# Mutating an antibody Fv against the RNA-binding protein YhbY

The target is the ribosome assembly RNA-binding protein YhbY: MITSKQRSFLKSLAHNLDPIVMIGKSGLTENIIKEMDICLETRELIKVKLQEGADLDPKETANIAAEKLGAEFVQAIGRKFVLYRYSKSQAKEGKQIVLPK

The starting Fv, numbered sequentially along each chain: VH: EVQLVESGGGLVQPGGSLRLSCAASGFDIDDYWMSWVRQAPGKGLEWVATIRNGGGTKYYLDSVKGRFTISRDSSKNTLYLQMNSLRAEDTAVYYCAPTRLGAFQYWGQGTLVTVSS VL: DIQMTQSPSSLSASVGDRVTITCKASQNVQVFVAWYQQKPGKAPKTLIYLASSLQTGVPSRFSGSGSGTDFTLTISSLQPEDFATYFCLQGFSTSYTFGQGTKVEIK

The predicted pose of the binder on its target:
């Protein structure tokens, strides 16, 4: 679990991110979940957008996704949410997000 | 290669205690939710307990709450199940499994627990 | 708790037959269903996760489908080594629940 300080840091990093995963009317499909998994492994911090036709609560959806992907919920604002997951592959290349203590 | 080796099973009297271990190799248990699943002889599969990564939040089958404790030791890459106040209905083979995407990804060979007078 | 009702409880089939096993969830579990194969005296083996994703090393004759409440495991051409018991699992809830199992016997 990340601390409140670490969450605030991740929120500040996420401010300028564009959404790279879009959830449509079909919700958390197999393909969307696999897409999030890949994006978390390559980027560690991702922003996800629920499209207008997705009749889903953003915070509830974010918590389900975080749970299933072994990721941390960072925030939900409007129809967007942010997830974080440490990536060993990015860390091996020195590209990991370094969390504050 | 992923390997999971359960141990610590055996014969115990009702009311007794056992601690099961699951030694993992080929992956880091801190990257996954880790679970125990059991199977009574000739019966189906039953989830027992899960511990999430990072936070120590634990989930239990209702019938084992207060008697069983799931834990992990990250330095040994090992999952544990402390079983107290054992009952005959706890007799089963116990498997450990990394848990992700709502599924048990891999399974160990299991360790048999027999609770008998 | 979410109940998973598996059908049939058992079946007999010949080598080469198409076999279909179904699982019905008592509530919407989205795509969070997995399928397992277990042979006598062995640990379960993961076949399918996320309703339709084939686990690495599993033969392509196995396939899964469904979302929401109705899920299907299909073996397109039954082989002698497919004699086993099959279980579905819902993993939507953290109180994970299995179906009761389907025993597949070869005629």

Every structure and binding effect below is a computed prediction, not a measurement.

## Variant 1

The binder takes two mutations, heavy-chain Asp28 to Asn and light-chain Phe32 to Asn. Asp28 forms a salt bridge with target Lys88, while Phe32 packs against target Ile33, Ile64 and Lys68.

Its predicted grip loosens sharply, so the starting sequence remains the working design. No reliable pose emerges. Putting a small polar amide against two isoleucines is a plausible cause, but this pair cannot separate the two mutations.

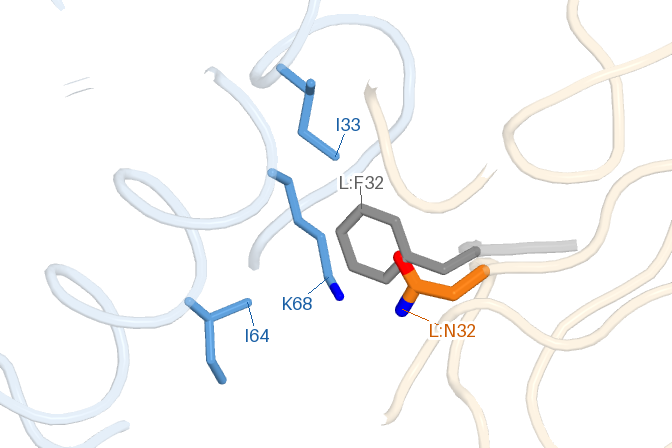
Light-chain Phe32 to Asn, laid onto the earlier pose, beside target Ile33, Ile64 and Lys68, with the old side chain gray, the new one orange and the target blue. Throughout, dashed lines are the polar contacts of just the one model drawn; the text counts only contacts that most of the models share.

## Variant 2

Light-chain Tyr49 to Trp changes a framework residue that rests against target Lys34.

With it in place, the binder is predicted to underperform the working design, so Tyr stays. Trp still meets Lys34, and heavy-chain Leu101 picks up target Leu69. These contacts do not explain the loss.

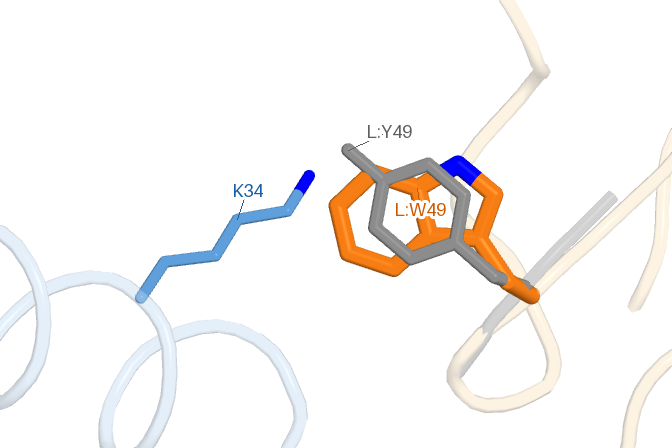
Light-chain Tyr49 to Trp beside target Lys34.

## Variant 3

Heavy-chain Asp28 to Glu comes with heavy-chain Gly55 to Val. Asp28 pairs with target Lys88, and Gly55, in CDR-H2, only grazes target Met1.

The computed outcome is a loss of engagement, and neither mutation is kept. Glu touches Lys88 without a salt bridge, and Val packs against Met1. Elsewhere, heavy-chain Leu101 gains target Leu69 while light-chain Phe92 loses its packing on target Ile64. Either mutation could be responsible.

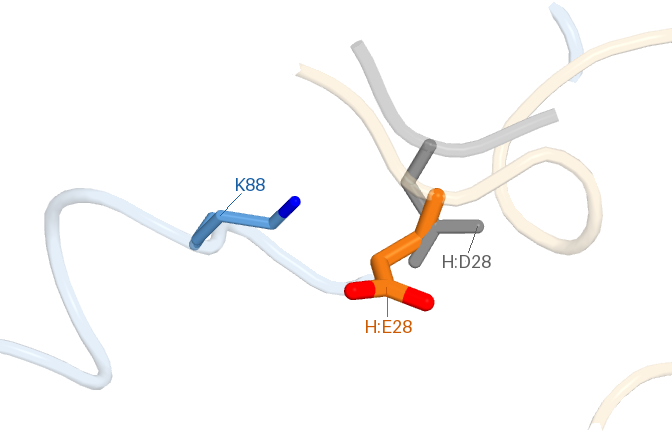
Heavy-chain Asp28 to Glu beside target Lys88.

## Variant 4

Light-chain Val31 to Asn alters a CDR-L1 residue that sits against Thr29, in a target loop.

The model suggests the binder may well bind far less avidly, so Val stays. The complex cannot be placed with confidence. Valine's compact, nonpolar branch probably fits this spot in a way a polar amide cannot.

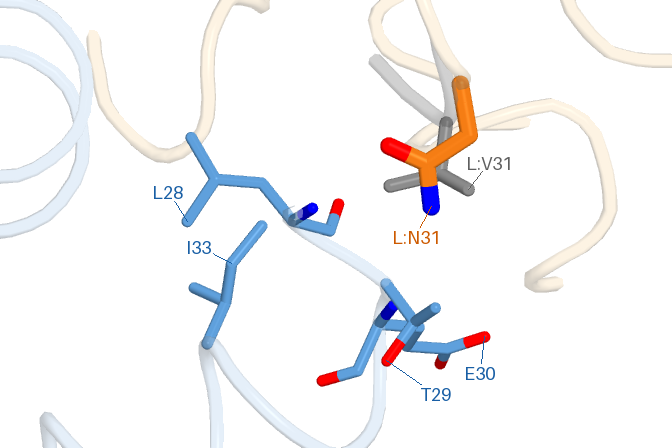
Light-chain Val31 to Asn near target Leu28, Thr29, Glu30 and Ile33.

## Variant 5

The mutations are light-chain Val33 to Leu and Phe92 to Leu. Val33 has no consistent target contact. Phe92, in CDR-L3, packs against target Ile64 and hydrogen-bonds through its backbone to target Lys68.

The predicted hold is tighter, and this becomes the working design. Leu92 keeps both interactions, and Leu33 stays off the target. The contacts offer no explanation for the gain, and neither mutation can claim it alone.

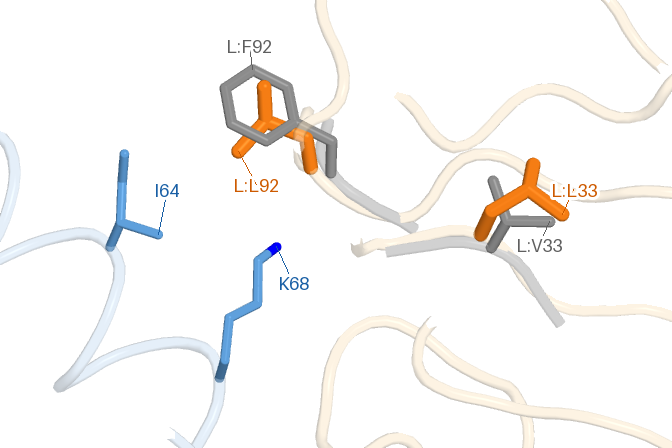
Light-chain Phe92 to Leu and Val33 to Leu, with target Ile64 and Lys68.

## Variant 6

Heavy-chain Arg52 to Glu reverses a charge in CDR-H2. In the working design, Arg52 forms a salt bridge with Glu72 on a target strand.

Following the mutation, the modelled complex is much less stable, so Arg is retained. Glu makes no lasting target contact. The likely cost is the lost ion pair, perhaps compounded by repulsion between two carboxylates.

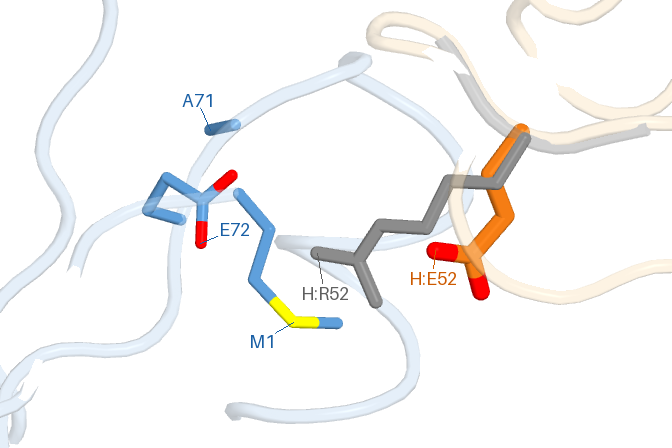
Heavy-chain Arg52 to Glu near target Met1, Ala71 and Glu72.

## Variant 7

The binder is altered by light-chain Phe32 to Tyr and Ser52 to His. Phe32 lies against target Ile33, Ile64 and Lys68, and Ser52, in CDR-L2, hydrogen-bonds to target Glu30.

Its grip is predicted to weaken greatly, and both mutations are dropped. There is no trustworthy pose to inspect. Each adds bulk at an existing contact, so either might disturb the fit.

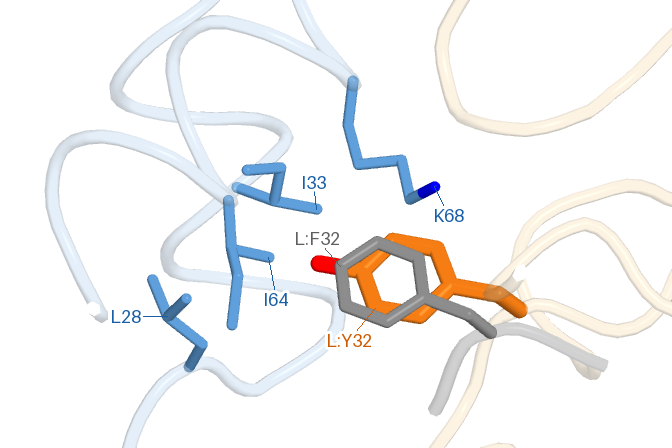
Light-chain Phe32 to Tyr among target Leu28, Ile33, Ile64 and Lys68.

## Variant 8

Light-chain Ser52 to Leu and Ser53 to Leu replace neighboring hydroxyls. Both serines hydrogen-bond to target Glu30, and Ser53 also bonds to target Lys34.

In the prediction, this binder falls far short of the working design, which keeps its serines. Leu52 packs on Glu30 and Leu53 on Lys34, but the hydrogen bonds are gone. This charged stretch of helix seems to need polar partners more than hydrocarbon cover.

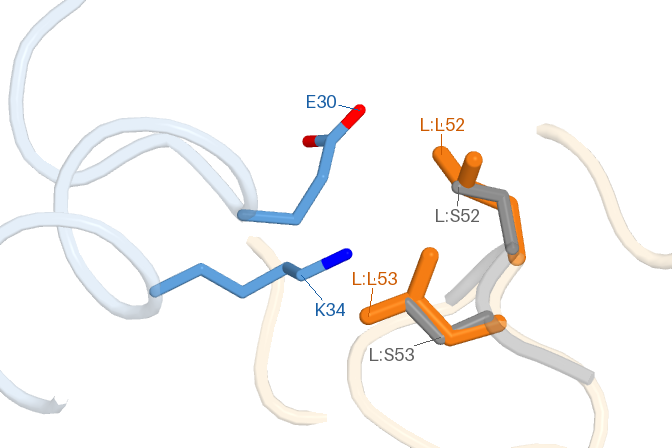
Light-chain Ser52 to Leu and Ser53 to Leu beside target Glu30 and Lys34.

## Variant 9

Light-chain Leu50 to Met changes the CDR-L2 residue lying across target Glu30, Ile33 and Lys34.

The outcome is a predicted drop in engagement, so Leu stays. Met touches the same residues, and light-chain Thr94 gains a contact with target Glu67. The contacts leave the drop unexplained, though a flexible Met may pay more to settle than a branched Leu.

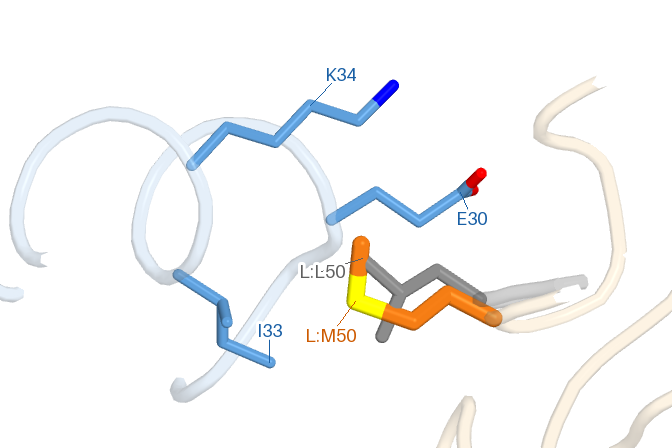
Light-chain Leu50 to Met against target Glu30, Ile33 and Lys34.

## Variant 10

Light-chain Ser53 to Tyr replaces the residue that hydrogen-bonds to both target Glu30 and Lys34.

The binder is expected to bind much less avidly, and the mutation is discarded. Tyr packs against those two residues and hydrogen-bonds to target Asn31 instead. Light-chain Val31 also gains contact with Glu30, and light-chain Tyr49 bonds to Lys34. The additions apparently cannot replace a short hydroxyl placed between the two charges.

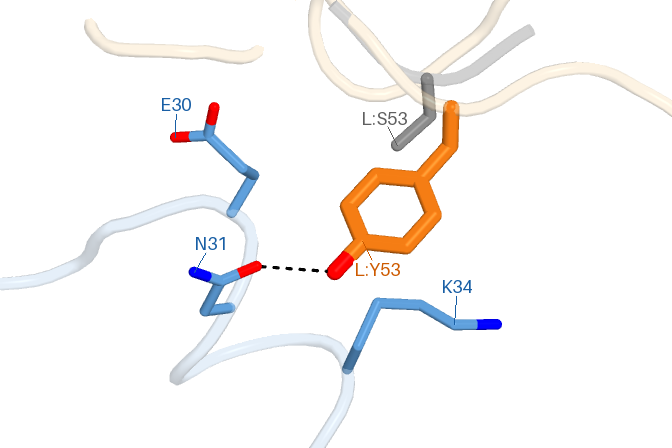
Light-chain Ser53 to Tyr near target Glu30, Asn31 and Lys34.

## Variant 11

The mutation is heavy-chain Arg52 to Tyr, at the salt bridge with target Glu72.

The computed hold is far looser, so Arg stays. Tyr hydrogen-bonds to target Glu67, but the salt bridge disappears, as does the bond from heavy-chain Asn53 to the backbone of target Gly70. With neutral and acidic replacements both losing, the positive charge looks important.

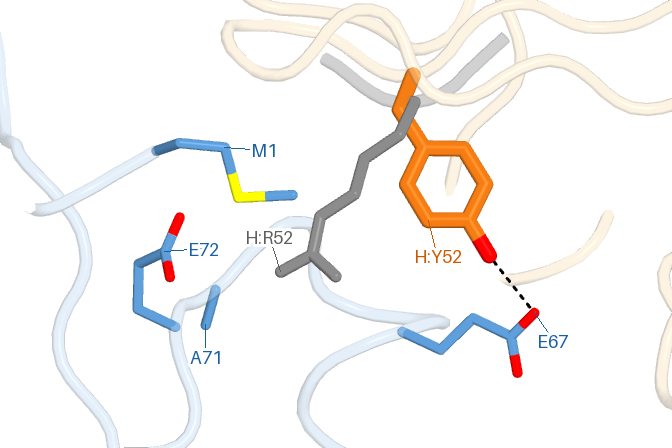
Heavy-chain Arg52 to Tyr near target Met1, Glu67, Ala71 and Glu72.

## Variant 12

Heavy-chain Arg100 to Lys changes a CDR-H3 residue that sits close to the like charge of target Arg85.

The complex is predicted to be about equally stable, and the working design keeps Arg. Lys forms a salt bridge with target Asp37, as Arg did in the starting model, but remains near Arg85. Either cation probably feels a similar mix of attraction and repulsion.

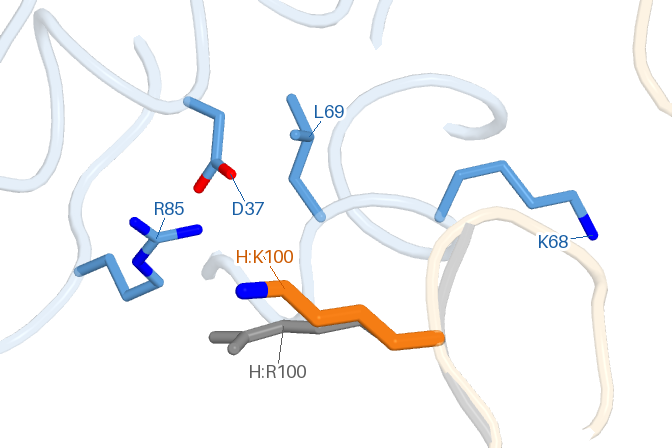
Heavy-chain Arg100 to Lys near target Asp37, Lys68, Leu69 and Arg85.

## Variant 13

Heavy-chain Asp28 to Gly removes the CDR-H1 side chain that pairs with target Lys88.

The predicted grip stays roughly as it was, and Asp is retained. Gly hardly reaches Lys88, so this salt bridge seems dispensable, perhaps because heavy-chain Asp31 can pair with the same lysine. Its loss alone is therefore a poor explanation for variants 1 and 3.

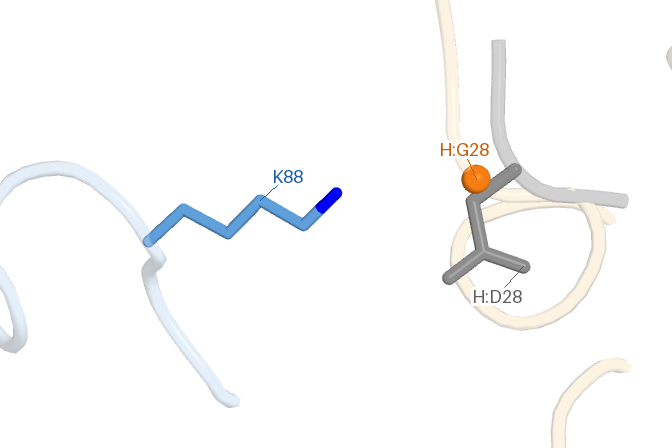
Heavy-chain Asp28 to Gly beside target Lys88.

## Variant 14

Light-chain Phe32 to Tyr, now on its own, adds a hydroxyl to the ring facing target Ile33, Ile64 and Lys68.

The binder is predicted to trail the working design by a wide margin, so Phe stays. Again no dependable pose appears. This largely nonpolar site probably lacks room or a partner for the hydroxyl. The mutation could account for variant 7 by itself, leaving the effect of His there unknown.

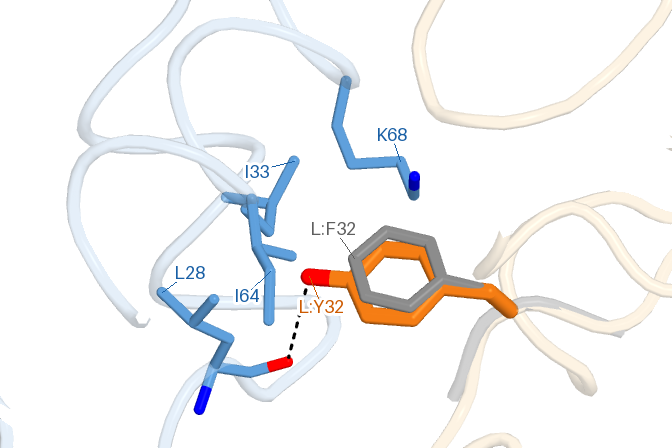
Light-chain Phe32 to Tyr among target Leu28, Ile33, Ile64 and Lys68.

## Variant 15

Light-chain Val31 to Tyr puts a large ring where valine meets target Thr29.

The modelled outcome is a large loss of engagement, and Val is kept. Tyr contacts target Leu28 as well as Thr29, and light-chain Thr94 reaches target Glu67, so the loss is not for want of contact. Taken with Asn, this suggests a position that prefers something both small and nonpolar.

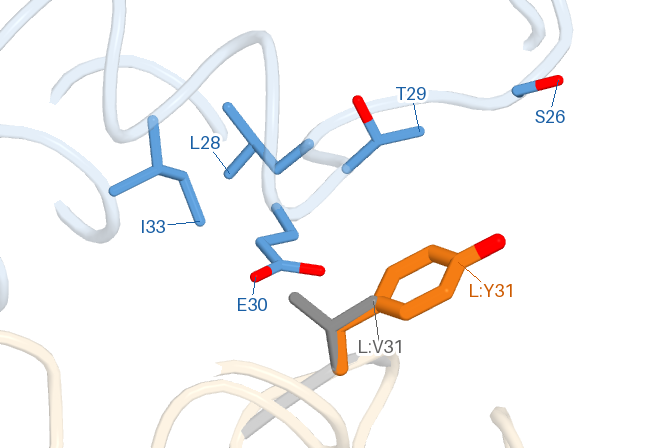
Light-chain Val31 to Tyr near target Leu28, Thr29, Glu30 and Ile33.

## Variant 16

Light-chain Gln30 to Tyr changes a CDR-L1 residue that only brushes target Leu28 and Ile64.

By the prediction, the binder may well bind more avidly, and this becomes the working design. Tyr packs against target Leu28, Leu56 and Ile64. New contacts also form from heavy-chain Asp31 to target Lys88, heavy-chain Leu101 to target Leu69, and light-chain Thr94 to target Glu67. The ring likely covers a hydrophobic patch that Gln left mostly unused.

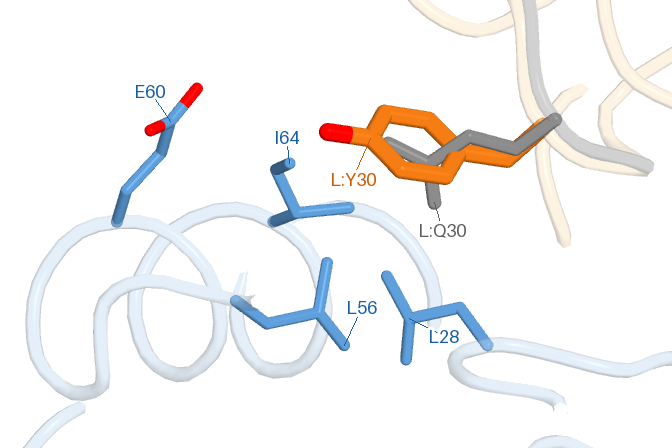
Light-chain Gln30 to Tyr near target Leu28, Leu56, Glu60 and Ile64.

## Variant 17

The mutation is heavy-chain Leu101 to Phe, in CDR-H3. Leu packs against target Leu69 and shares a backbone-to-backbone hydrogen bond with target Lys68.

The predicted hold tightens, and the mutation is carried forward. Phe keeps both interactions and extends to target Ile33 and Asp37. Heavy-chain Arg100 loses its intermittent salt bridge with Asp37, and light-chain Thr94 leaves target Glu67. Filling more of the space between the target's helices apparently outweighs those losses.

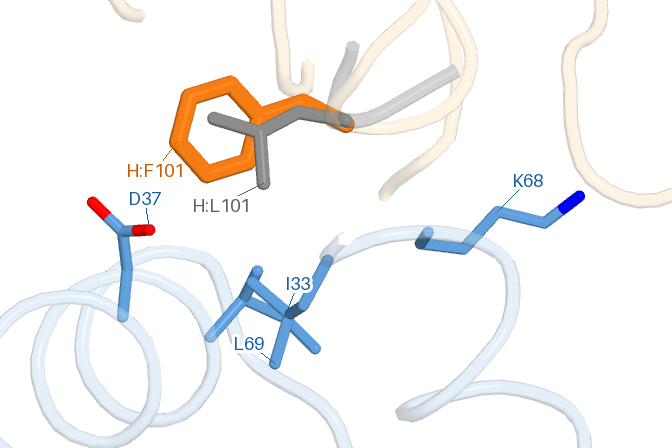
Heavy-chain Leu101 to Phe among target Ile33, Asp37, Lys68 and Leu69.

## The final design

Variant 17 is the best overall, with a confidently modelled interface and much stronger predicted binding than the start. It carries light-chain Gln30 to Tyr, Val33 to Leu and Phe92 to Leu, plus heavy-chain Leu101 to Phe.

Its sequence is: VH: EVQLVESGGGLVQPGGSLRLSCAASGFDIDDYWMSWVRQAPGKGLEWVATIRNGGGTKYYLDSVKGRFTISRDSSKNTLYLQMNSLRAEDTAVYYCAPTRFGAFQYWGQGTLVTVSS VL: DIQMTQSPSSLSASVGDRVTITCKASQNVYVFLAWYQQKPGKAPKTLIYLASSLQTGVPSRFSGSGSGTDFTLTISSLQPEDFATYFCLQGLSTSYTFGQGTKVEIK

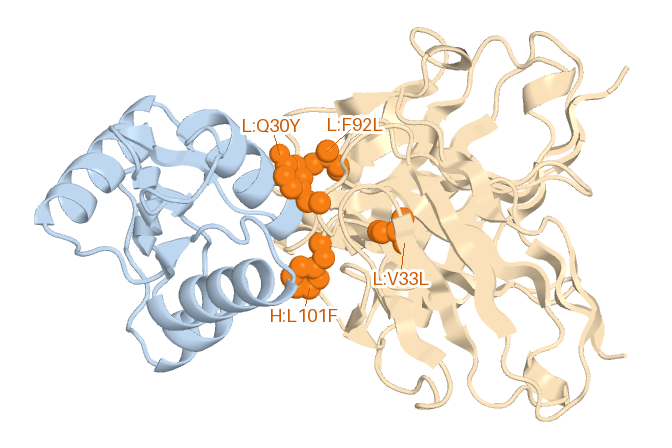
The final complex, with the target pale blue, the binder pale orange and the mutated side chains as orange spheres.

## What YhbY wants from a binder

The predictions favor well-fitted hydrophobic cover over target Leu28, Ile33, Leu56, Ile64 and Leu69. Aromatic rings at light-chain 30 and heavy-chain 101 help supply it, alongside light-chain Phe32, Leu50 and Leu92. Target Lys68 is held by backbone hydrogen bonds from heavy-chain 101 and light-chain 91 and 92.

Around that core, the models favor small hydroxyls at light-chain 52 and 53 for target Glu30 and Lys34, and Arg at heavy-chain 52 for target Glu72. Heavy-chain 28 tolerates losing its side chain, and heavy-chain 100 accepts Arg or Lys.

The predictions argue against polar groups at light-chain 32, a polar or bulky replacement for light-chain Val31, Trp at light-chain 49, Met at light-chain 50, and large residues in place of the CDR-L2 serines. Extra bulk is favored where nonpolar target surface is still uncovered, and disfavored where a residue already fits.